# Design review of a nanobody against a Streptococcaceae DUF2969 protein

The target was a DUF2969 domain-containing protein from Streptococcaceae.

Target sequence: MSKKKDTEIEVIDTKTGVQVKSGKKIIADINEENGSFVVVASGKELAVTRNFADAMEEAIKAYNLGA

Starting nanobody, numbered sequentially rather than by an antibody scheme: EVQLVESGGGVVQPGGSLRLSCAASGFTFSGNFMYWYRQAAGIERELIASIMPRFELRYVKSVKGRFTISRDNSENTMYLQMNSLRAEDTGLYYCAKTEKNIYFLDGPSPEDIAYWGQGTLVTVSS

Computed backbone of the complex, before any changes:
């Protein structure tokens, strides 16, 4: 049986960037700082990227590896 | 009622530029992801660019560096600036939105789109 999509990844706009959610779980915050994007998960900085798309991919990658 | 109305299409020569607009109404525009799709004759609609409330999210490889998606939340309008146009850019251009702001790994498929505009035609021809 093929695996179905389990949980939608929602993106919630915040004052400083976005909050990334899988279902009800906050999996990362991405904050814009000095023209860069800082990815934070579980209170730990995971990455700093130059564009938002890369920040999203880092957040999703980290979630998938730790899920 | 959600309405999306594209404009700005036309006929241009290769290497030319066009700017498309998508006027939105019937929902809270500033809080929504928005998308540009295009459709060449005989082909399925193709996602070409996506934008979040404040950030560009993604461009398809074939337009990256040539097209720029943007939005003006005070005017409820999304834009697509198209530079260095090529014959293969010819097609109908649609603005689109999903029902909720969901991140799709490779962007939403046409089947995930809840609302479409009517399309604006871009023809790149000598």
């Amino acid at each position: 049986m093929s695996k179905k999509k389990d949980t939608e990844i929602e993106v919630i706009d915040t004052k400083t960037g976005v909050q990334v959610k899988s279902g009800k779980k906050i999996i990362a915050d991405i904050n814009e700082e000095n023209g860069s994007f800082v990815v934070v998960a579980s209170g730990k900085e995971l990455a700093v990227t130059r564009n938002f798309a890369d920040a999203m991919e880092e957040a999703i990658k980290a979630y998938n590896l730790g899920a | 009622e959600v309405q999306l109305v594209e404009s700005g299409g036309g006929v241009v020569q290769p290497g030319g530029s066009l700017r498309l607009s998508c006027a939105a109404s019937g929902f809270t525009f500033s809080g929504n992801f928005m998308y540009w799709y295009r459709q060449a004759a005989g082909i399925e609609r193709e996602l070409i660019a996506s934008i979040m409330p404040r950030f560009e999210l993604r461009y398809v490889k074939s337009v990256k560096g040539r097209f720029t998606i943007s939005r003006d939340n005070s005017e409820n309008t999304m834009y697509l600036q198209m530079n260095s146009l090529r014959a293969e850019d010819t097609g109908l251009y649609y603005c689109a939105k999903t029902e909720k702001n969901i991140y799709f790994l490779d962007g939403p498929s046409p089947e995930d789109i809840a609302y479409w505009g009517q399309g604006t035609l871009v023809t790149v021809s000598s």

Nothing here was measured; every structure and every effect on binding is a prediction.

## 1. F33N and M52I

Binder Phe33 in CDR1 rested against target Val11, and binder Met52 in CDR2 against target Phe52. The variant combining F33N and M52I was predicted to be affinity-lowering.

It could not be placed reliably on the target, and the starting design remained the baseline. A small polar asparagine would probably cover Val11 less well than an aromatic ring, but the effects of the two edits were not separated.

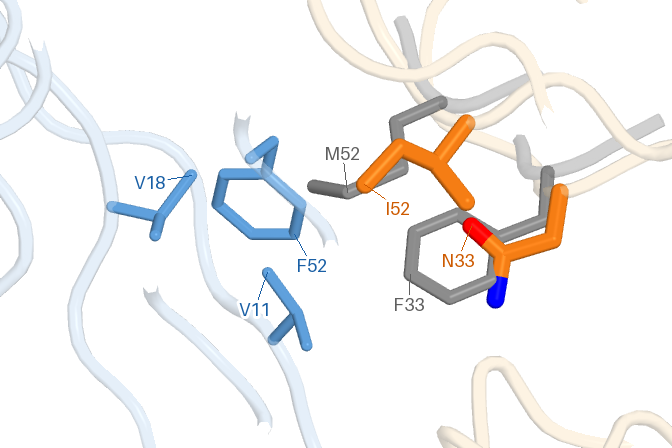
F33N and M52I are shown near target Val11, Val18 and Phe52, with old side chains in gray, new ones in orange and target residues in blue. The close-ups each come from a single predicted structure, whose polar contacts are dashed; only those that persist from model to model count as bonds in the text.

## 2. F104E

Binder Phe104 in CDR3 had no consistent contact with the target. Predicted binding under F104E was preserved.

The glutamate found no lasting partner either, although neighbouring Tyr103 gained packing against target Glu57. Tolerance of so different a side chain suggested that position 104 contributed little to the interface. The edit was not kept.

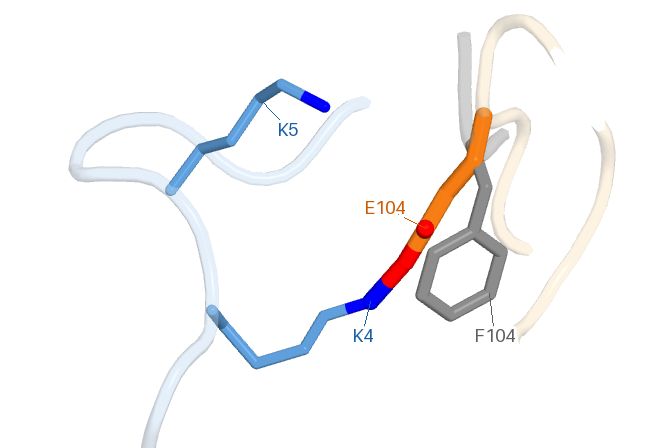
F104E is shown with target Lys4 and Lys5.

## 3. I102T and F104W

In CDR3, I102T replaced an isoleucine lying across target Glu8, Ile9 and Glu10, while F104W enlarged a ring with no regular partner. The variant's computed affinity seemed lower than the baseline's.

No dependable model of the complex emerged, and both edits were dropped. Threonine is branched like isoleucine but smaller and more polar, so it may have covered the target strand less well. A cost from the bulky tryptophan could not be excluded.

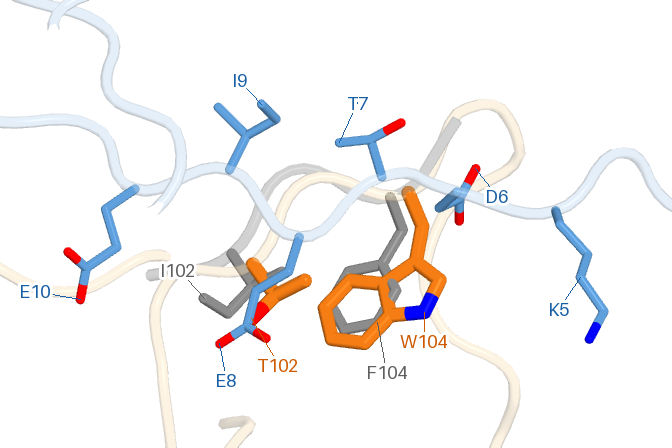
I102T and F104W are shown with the target stretch from Lys5 to Glu10.

## 4. R54Y and N101Y

Binder Arg54 in CDR2 formed a salt bridge with target Asp13 and hydrogen bonds to the backbone of Thr14 and Gly17. Binder Asn101 in CDR3 paired backbone to backbone with target Val11. After R54Y and N101Y, modelled binding deteriorated.

The binding geometry was left uncertain, and the baseline stood. Tyrosine cannot supply arginine's positive charge, and a large ring at 101 might have disturbed the backbone pairing. Either could have caused the loss.

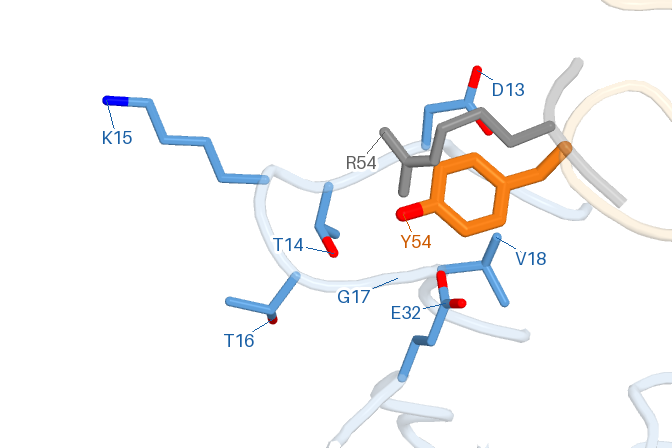
R54Y is shown with target Asp13 through Val18 and Glu32.

## 5. M52Y

M52Y put an aromatic ring in place of the CDR2 methionine that touched target Phe52. The predicted interaction with the target was essentially unaffected.

The tyrosine reached both Phe52 and Ala53 on the target helix. There was apparently room for a larger residue, but the wider contact brought no clear benefit, and methionine stayed.

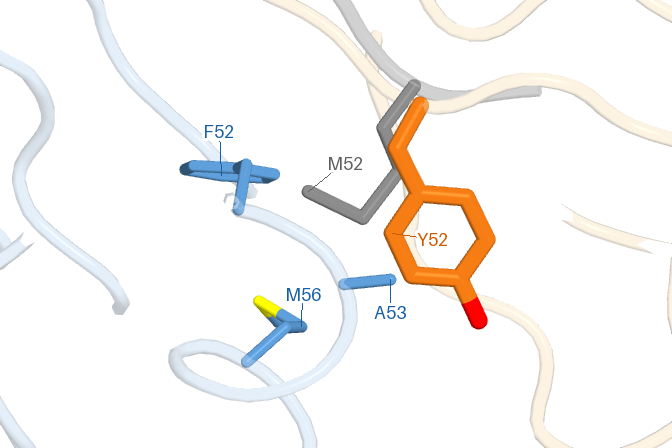
M52Y is shown with target Phe52, Ala53 and Met56, with the old binder overlaid on the new pose.

## 6. N101Y and F104E

In CDR3, N101Y replaced the asparagine whose backbone bonded to target Val11, and F104E replaced the unengaged phenylalanine. The prediction classed this variant as affinity-lowering.

It gave no trustworthy bound structure and was set aside. Because F104E alone had been neutral, N101Y was the likelier cause. Tyrosine has the same backbone groups as asparagine, but its bulk may have prevented the close approach that pairing requires.

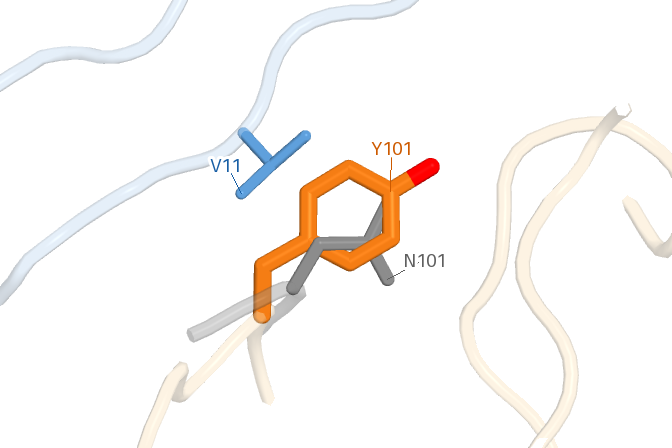
N101Y is shown beside target Val11, with the variant overlaid on the earlier design's pose.

## 7. P53S

Binder Pro53 in CDR2 only grazed target Asp13. Under P53S, predicted binding was greatly improved, and this variant became the baseline.

The serine merely brushed target Phe52, but its neighbours changed partners. Binder Phe55 gained packing against target Gly17 and Val18, and binder Glu56 against target Ala53. Binder Met52, Leu57 and Tyr103 lost contact with target Phe52, Ala53 and Ile60, respectively. Proline restricts backbone geometry, so its removal plausibly let the loop seat Phe55 more fully.

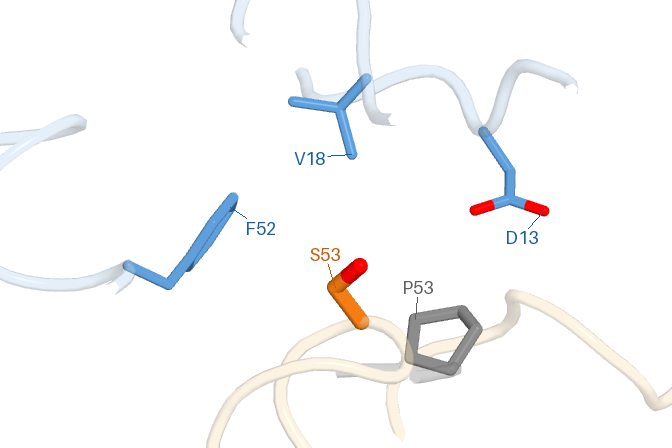
P53S is shown with target Asp13, Val18 and Phe52.

## 8. G31T

G31T added a branched side chain in CDR1, where glycine had made only glancing contact with target Asp13. Compared with the baseline, the variant's modelled affinity appeared far lower.

The nanobody shifted, leaving the threonine loosely beside target Glu10, Val11 and Ile12. Binder Phe33 gained contact with target Ile9 while binder Ile102 lost it. The salt bridge from Arg54 to target Asp13 and the backbone bond from Asn101 to target Val11 both disappeared. Glycine's small size or flexibility probably allowed the loops to align with the target strand, and it was retained.

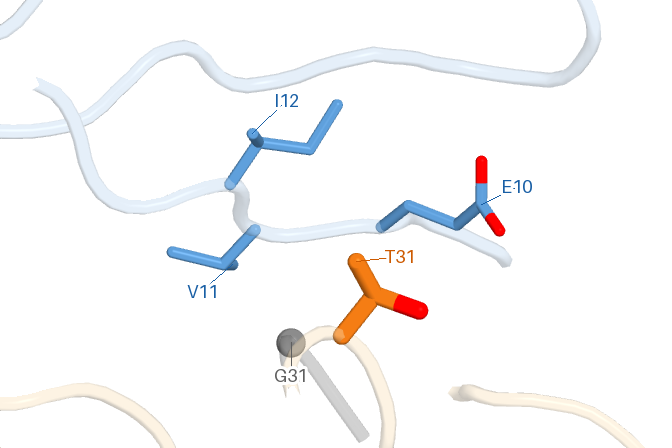
G31T is shown with target Glu10, Val11 and Ile12, with the old binder overlaid on the new pose.

## 9. G31T and M52I

G31T, at the glycine near target Asp13, was combined with M52I, at a methionine that no longer had a stable target contact. Computed binding deteriorated sharply after these edits.

The nanobody moved again. Its Thr31 skimmed target Val11, and its Ile52 found no steady partner. The backbone bond to target Val11 was lost, as was the packing of binder Ile102 against target Ile9 and Glu10. The resemblance to G31T alone pointed to the threonine, and neither edit was adopted.

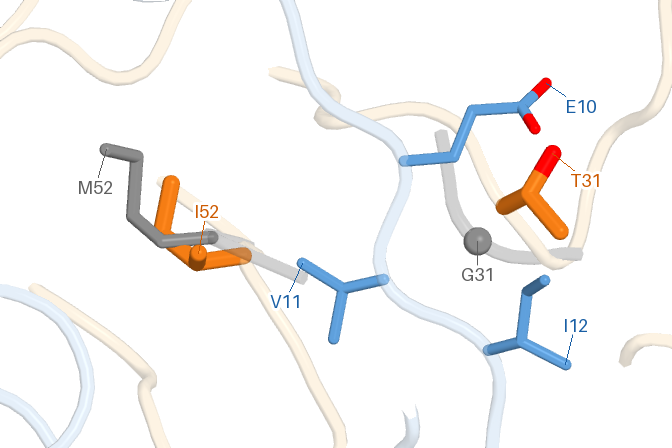
G31T and M52I are shown with target Glu10, Val11 and Ile12, with the old binder overlaid on the new pose.

## 10. E56I and I102L

Binder Glu56 in CDR2 leaned on target Ala53, and binder Ile102 covered target Glu8, Ile9 and Glu10. With E56I and I102L, the predicted interaction suffered severely.

No reliable placement was found, so contacts could not explain the result. Leucine branches farther from the backbone than isoleucine and might have suited the strand less well, while isoleucine at 56 removed a charge and could have constrained CDR2. Both were discarded.

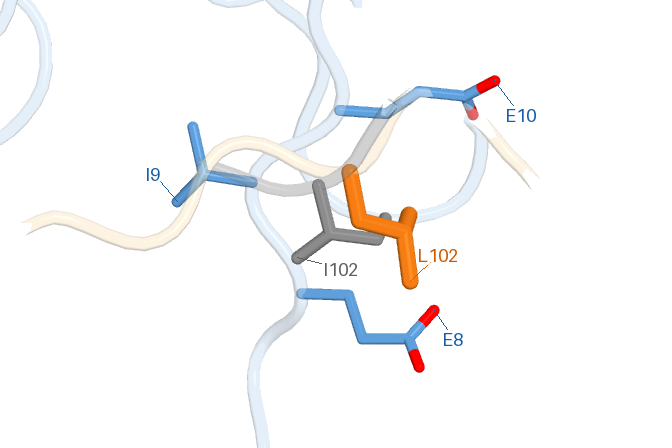
I102L is shown with target Glu8, Ile9 and Glu10, with the variant overlaid on the earlier design's pose.

## 11. S53D and I102V

S53D placed an acid where serine had lightly touched target Phe52, and I102V shortened the isoleucine spanning target Glu8 to Glu10. The variant was computed to be strongly affinity-lowering.

In a shifted complex, binder Asp53 lay close to the like-charged target Asp13, and binder Val102 met target Asp6 and Glu8. Binder Met52 and Leu57 gained packing, but Arg54 lost its bond to target Thr14, and Phe55 lost contact with target Glu32. Charge repulsion and poorer strand coverage were both plausible causes. The baseline was unchanged.

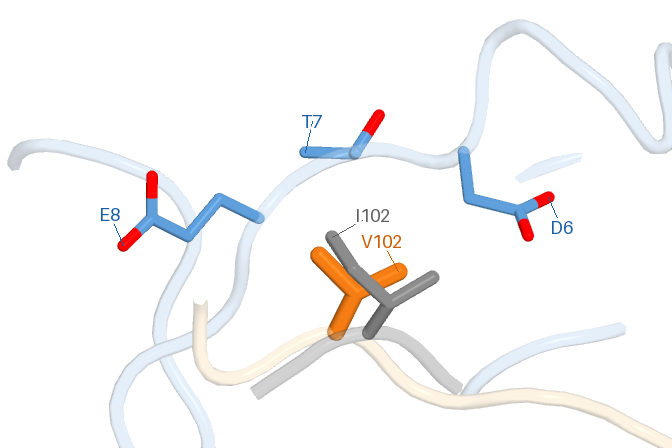
I102V is shown with target Asp6, Thr7 and Glu8, with the old binder overlaid on the new pose.

## 12. E56L and Y103V

Binder Glu56 contacted target Ala53. Binder Tyr103 in CDR3 shared a backbone hydrogen bond with target Ile9 and lay against target Ile9, Val11 and Met56. Under E56L and Y103V, predicted binding was greatly impaired.

The complex could not be modelled with confidence, and the edits were dropped. Valine was probably too short to span the hydrophobic surface between the target's strand and helix, although E56L may also have contributed.

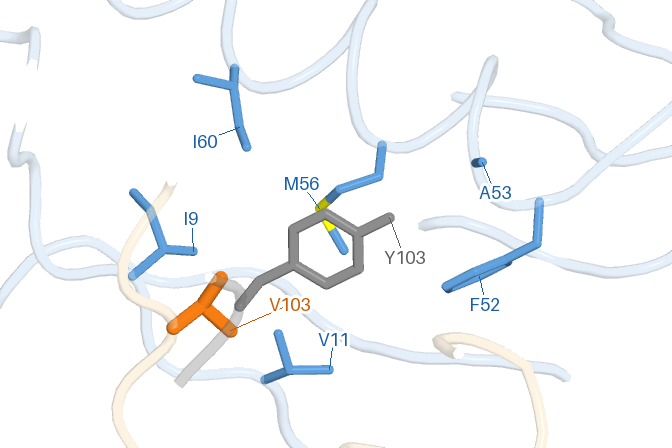
Y103V is shown with target Ile9, Val11, Phe52, Ala53, Met56 and Ile60.

## 13. S53L and E56H

In CDR2, S53L replaced the serine at the edge of target Phe52, and E56H replaced the glutamate against target Ala53. The variant's predicted affinity appeared higher than the baseline's, and both edits were carried forward.

Binder Leu53 packed against target Asp13, and binder His56 against target Phe52. Binder Asn101 added packing and hydrogen bonding with target Val11, which Tyr103 ceased to contact. Leucine may have filled space beside Asp13 without bringing a repelling charge, but this comparison could not apportion the gain.

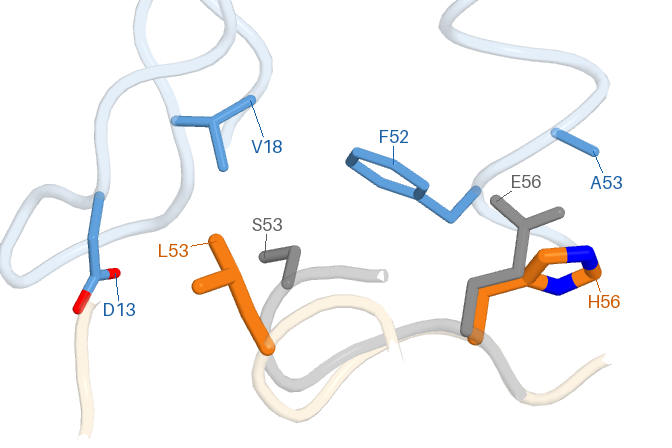
S53L and E56H are shown with target Asp13, Val18, Phe52 and Ala53.

## 14. M52I and H56E

M52I replaced a methionine still lacking a steady partner, while H56E restored glutamate where histidine had met target Phe52. After these edits, modelled binding improved, and the variant became the baseline.

Binder Ile52 now lay against target Phe52, while binder Glu56 only brushed target Phe52 and Ala53. Tyr103 regained its contact with target Val11. Isoleucine may have been a better hydrophobic partner for the phenyl ring, though neither edit was isolated. The result also suggested that His56 was dispensable, and that the earlier losses with M52I owed more to its companion edits.

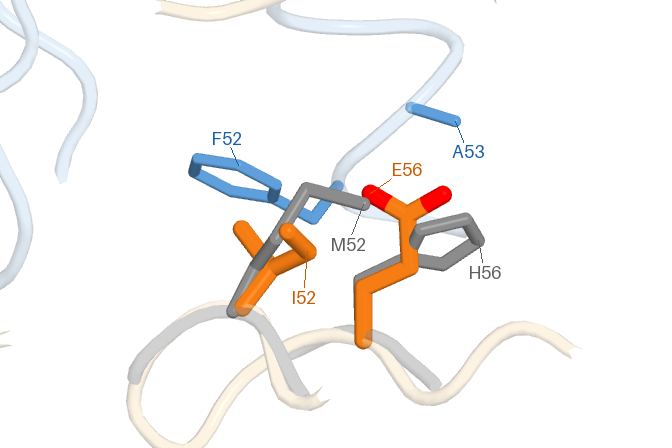
M52I and H56E are shown with target Phe52 and Ala53.

## 15. I102N and D112Q

In CDR3, Ile102 lay along target Glu8, Ile9 and Glu10, while binder Asp112 scarcely reached target Lys4. The computed interaction between the target and the I102N and D112Q variant suffered.

Binder Asn102 kept only faint contact with target Ile9 and Glu10, and Gln112 had no consistent partner. Lost hydrophobic packing at 102 was the more evident explanation, although weaker attraction to target Lys4 remained possible. Neither edit was kept.

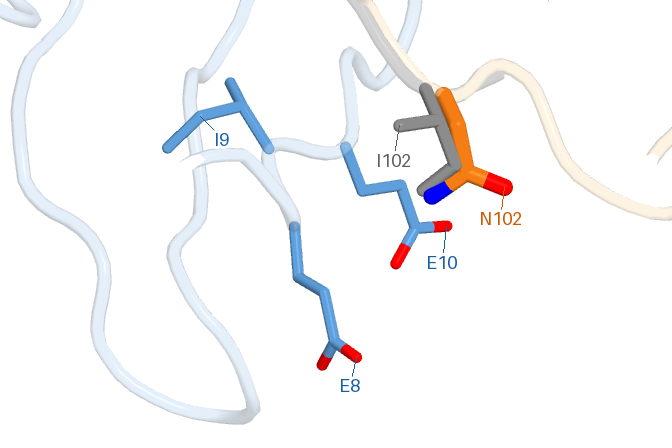
I102N is shown with target Glu8, Ile9 and Glu10.

## 16. F55W

F55W enlarged the CDR2 ring nestled among target Gly17, Val18, Glu32, Phe37 and Phe52. The variant was predicted to be affinity-preserving.

Tryptophan kept those contacts and added a hydrogen bond to target Glu32. Binder Arg54 moved its salt bridge from target Asp13 to Glu32 and lost its bond to target Thr14, while binder Leu53 came away from Asp13. The gains and losses apparently cancelled, and phenylalanine stayed.

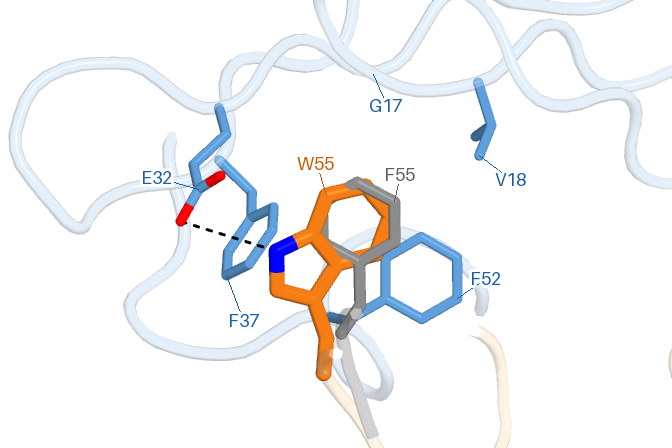
F55W is shown with target Gly17, Val18, Glu32, Phe37 and Phe52.

## 17. R54Y and I102R

R54Y removed the arginine bonded to target Asp13 and Thr14, and I102R put a positive charge in place of the isoleucine along target Glu8 to Glu10. Modelled binding under these edits was severely impaired.

Binder Tyr54 hardly reached target Asp13. Binder Arg102 formed a salt bridge with target Asp6 and touched Glu8, but no longer covered Ile9 or Glu10. Binder Phe55 and Tyr103 also lost contact with target Gly17 and Val11, respectively. The new salt bridge apparently could not offset these losses, and the baseline stood.

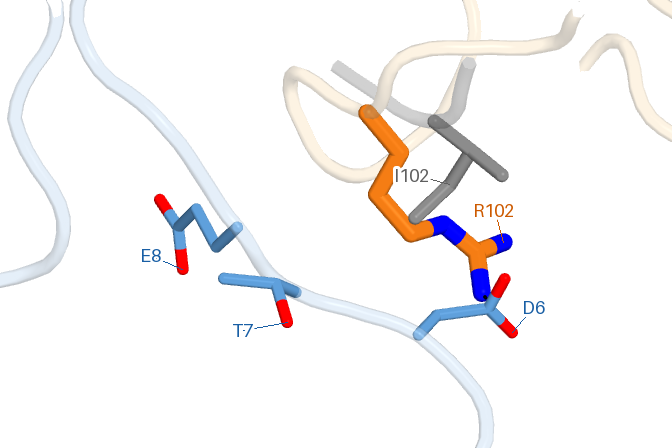
I102R is shown with target Asp6, Thr7 and Glu8, with the old binder overlaid on the new pose.

## The best design and what the target favors

Variant 14 was the best overall, with a confidently modelled interface and far better predicted binding than the start. Its net edits were M52I and P53L.

Final sequence: EVQLVESGGGVVQPGGSLRLSCAASGFTFSGNFMYWYRQAAGIERELIASIILRFELRYVKSVKGRFTISRDNSENTMYLQMNSLRAEDTGLYYCAKTEKNIYFLDGPSPEDIAYWGQGTLVTVSS

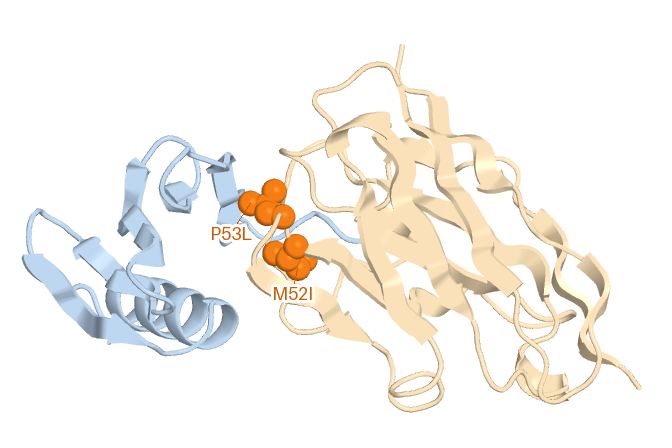
The final complex is shown with the target in pale blue, the binder in pale orange and the side chains that differ from the start as orange spheres.

The predictions favored a CDR3 paired with the target strand, through backbone bonds from binder Asn101 to target Val11 and from binder Tyr103 to target Ile9. They favored a compact residue at 101, isoleucine at 102 to cover target Glu8 to Glu10, and an aromatic ring at 103 reaching the helix. In CDR1, the best design kept Gly31 and the ring of Phe33 against target Val11.

In CDR2, they favored a hydrophobic residue at 52 against target Phe52, an uncharged residue such as leucine at 53, arginine at 54 for target Asp13, and phenylalanine or tryptophan at 55 against target Val18, Phe37 and Phe52. Binder position 56 accommodated glutamate or histidine, and 104 tolerated glutamate.

The clearest things to avoid were proline at binder position 53 and threonine at 31. Aspartate at 53, tyrosine at 54 or 101, aliphatic residues at 56, smaller residues at 33 or 103, and every replacement tried at 102 also accompanied weaker predicted binding, though each was tested only alongside another edit.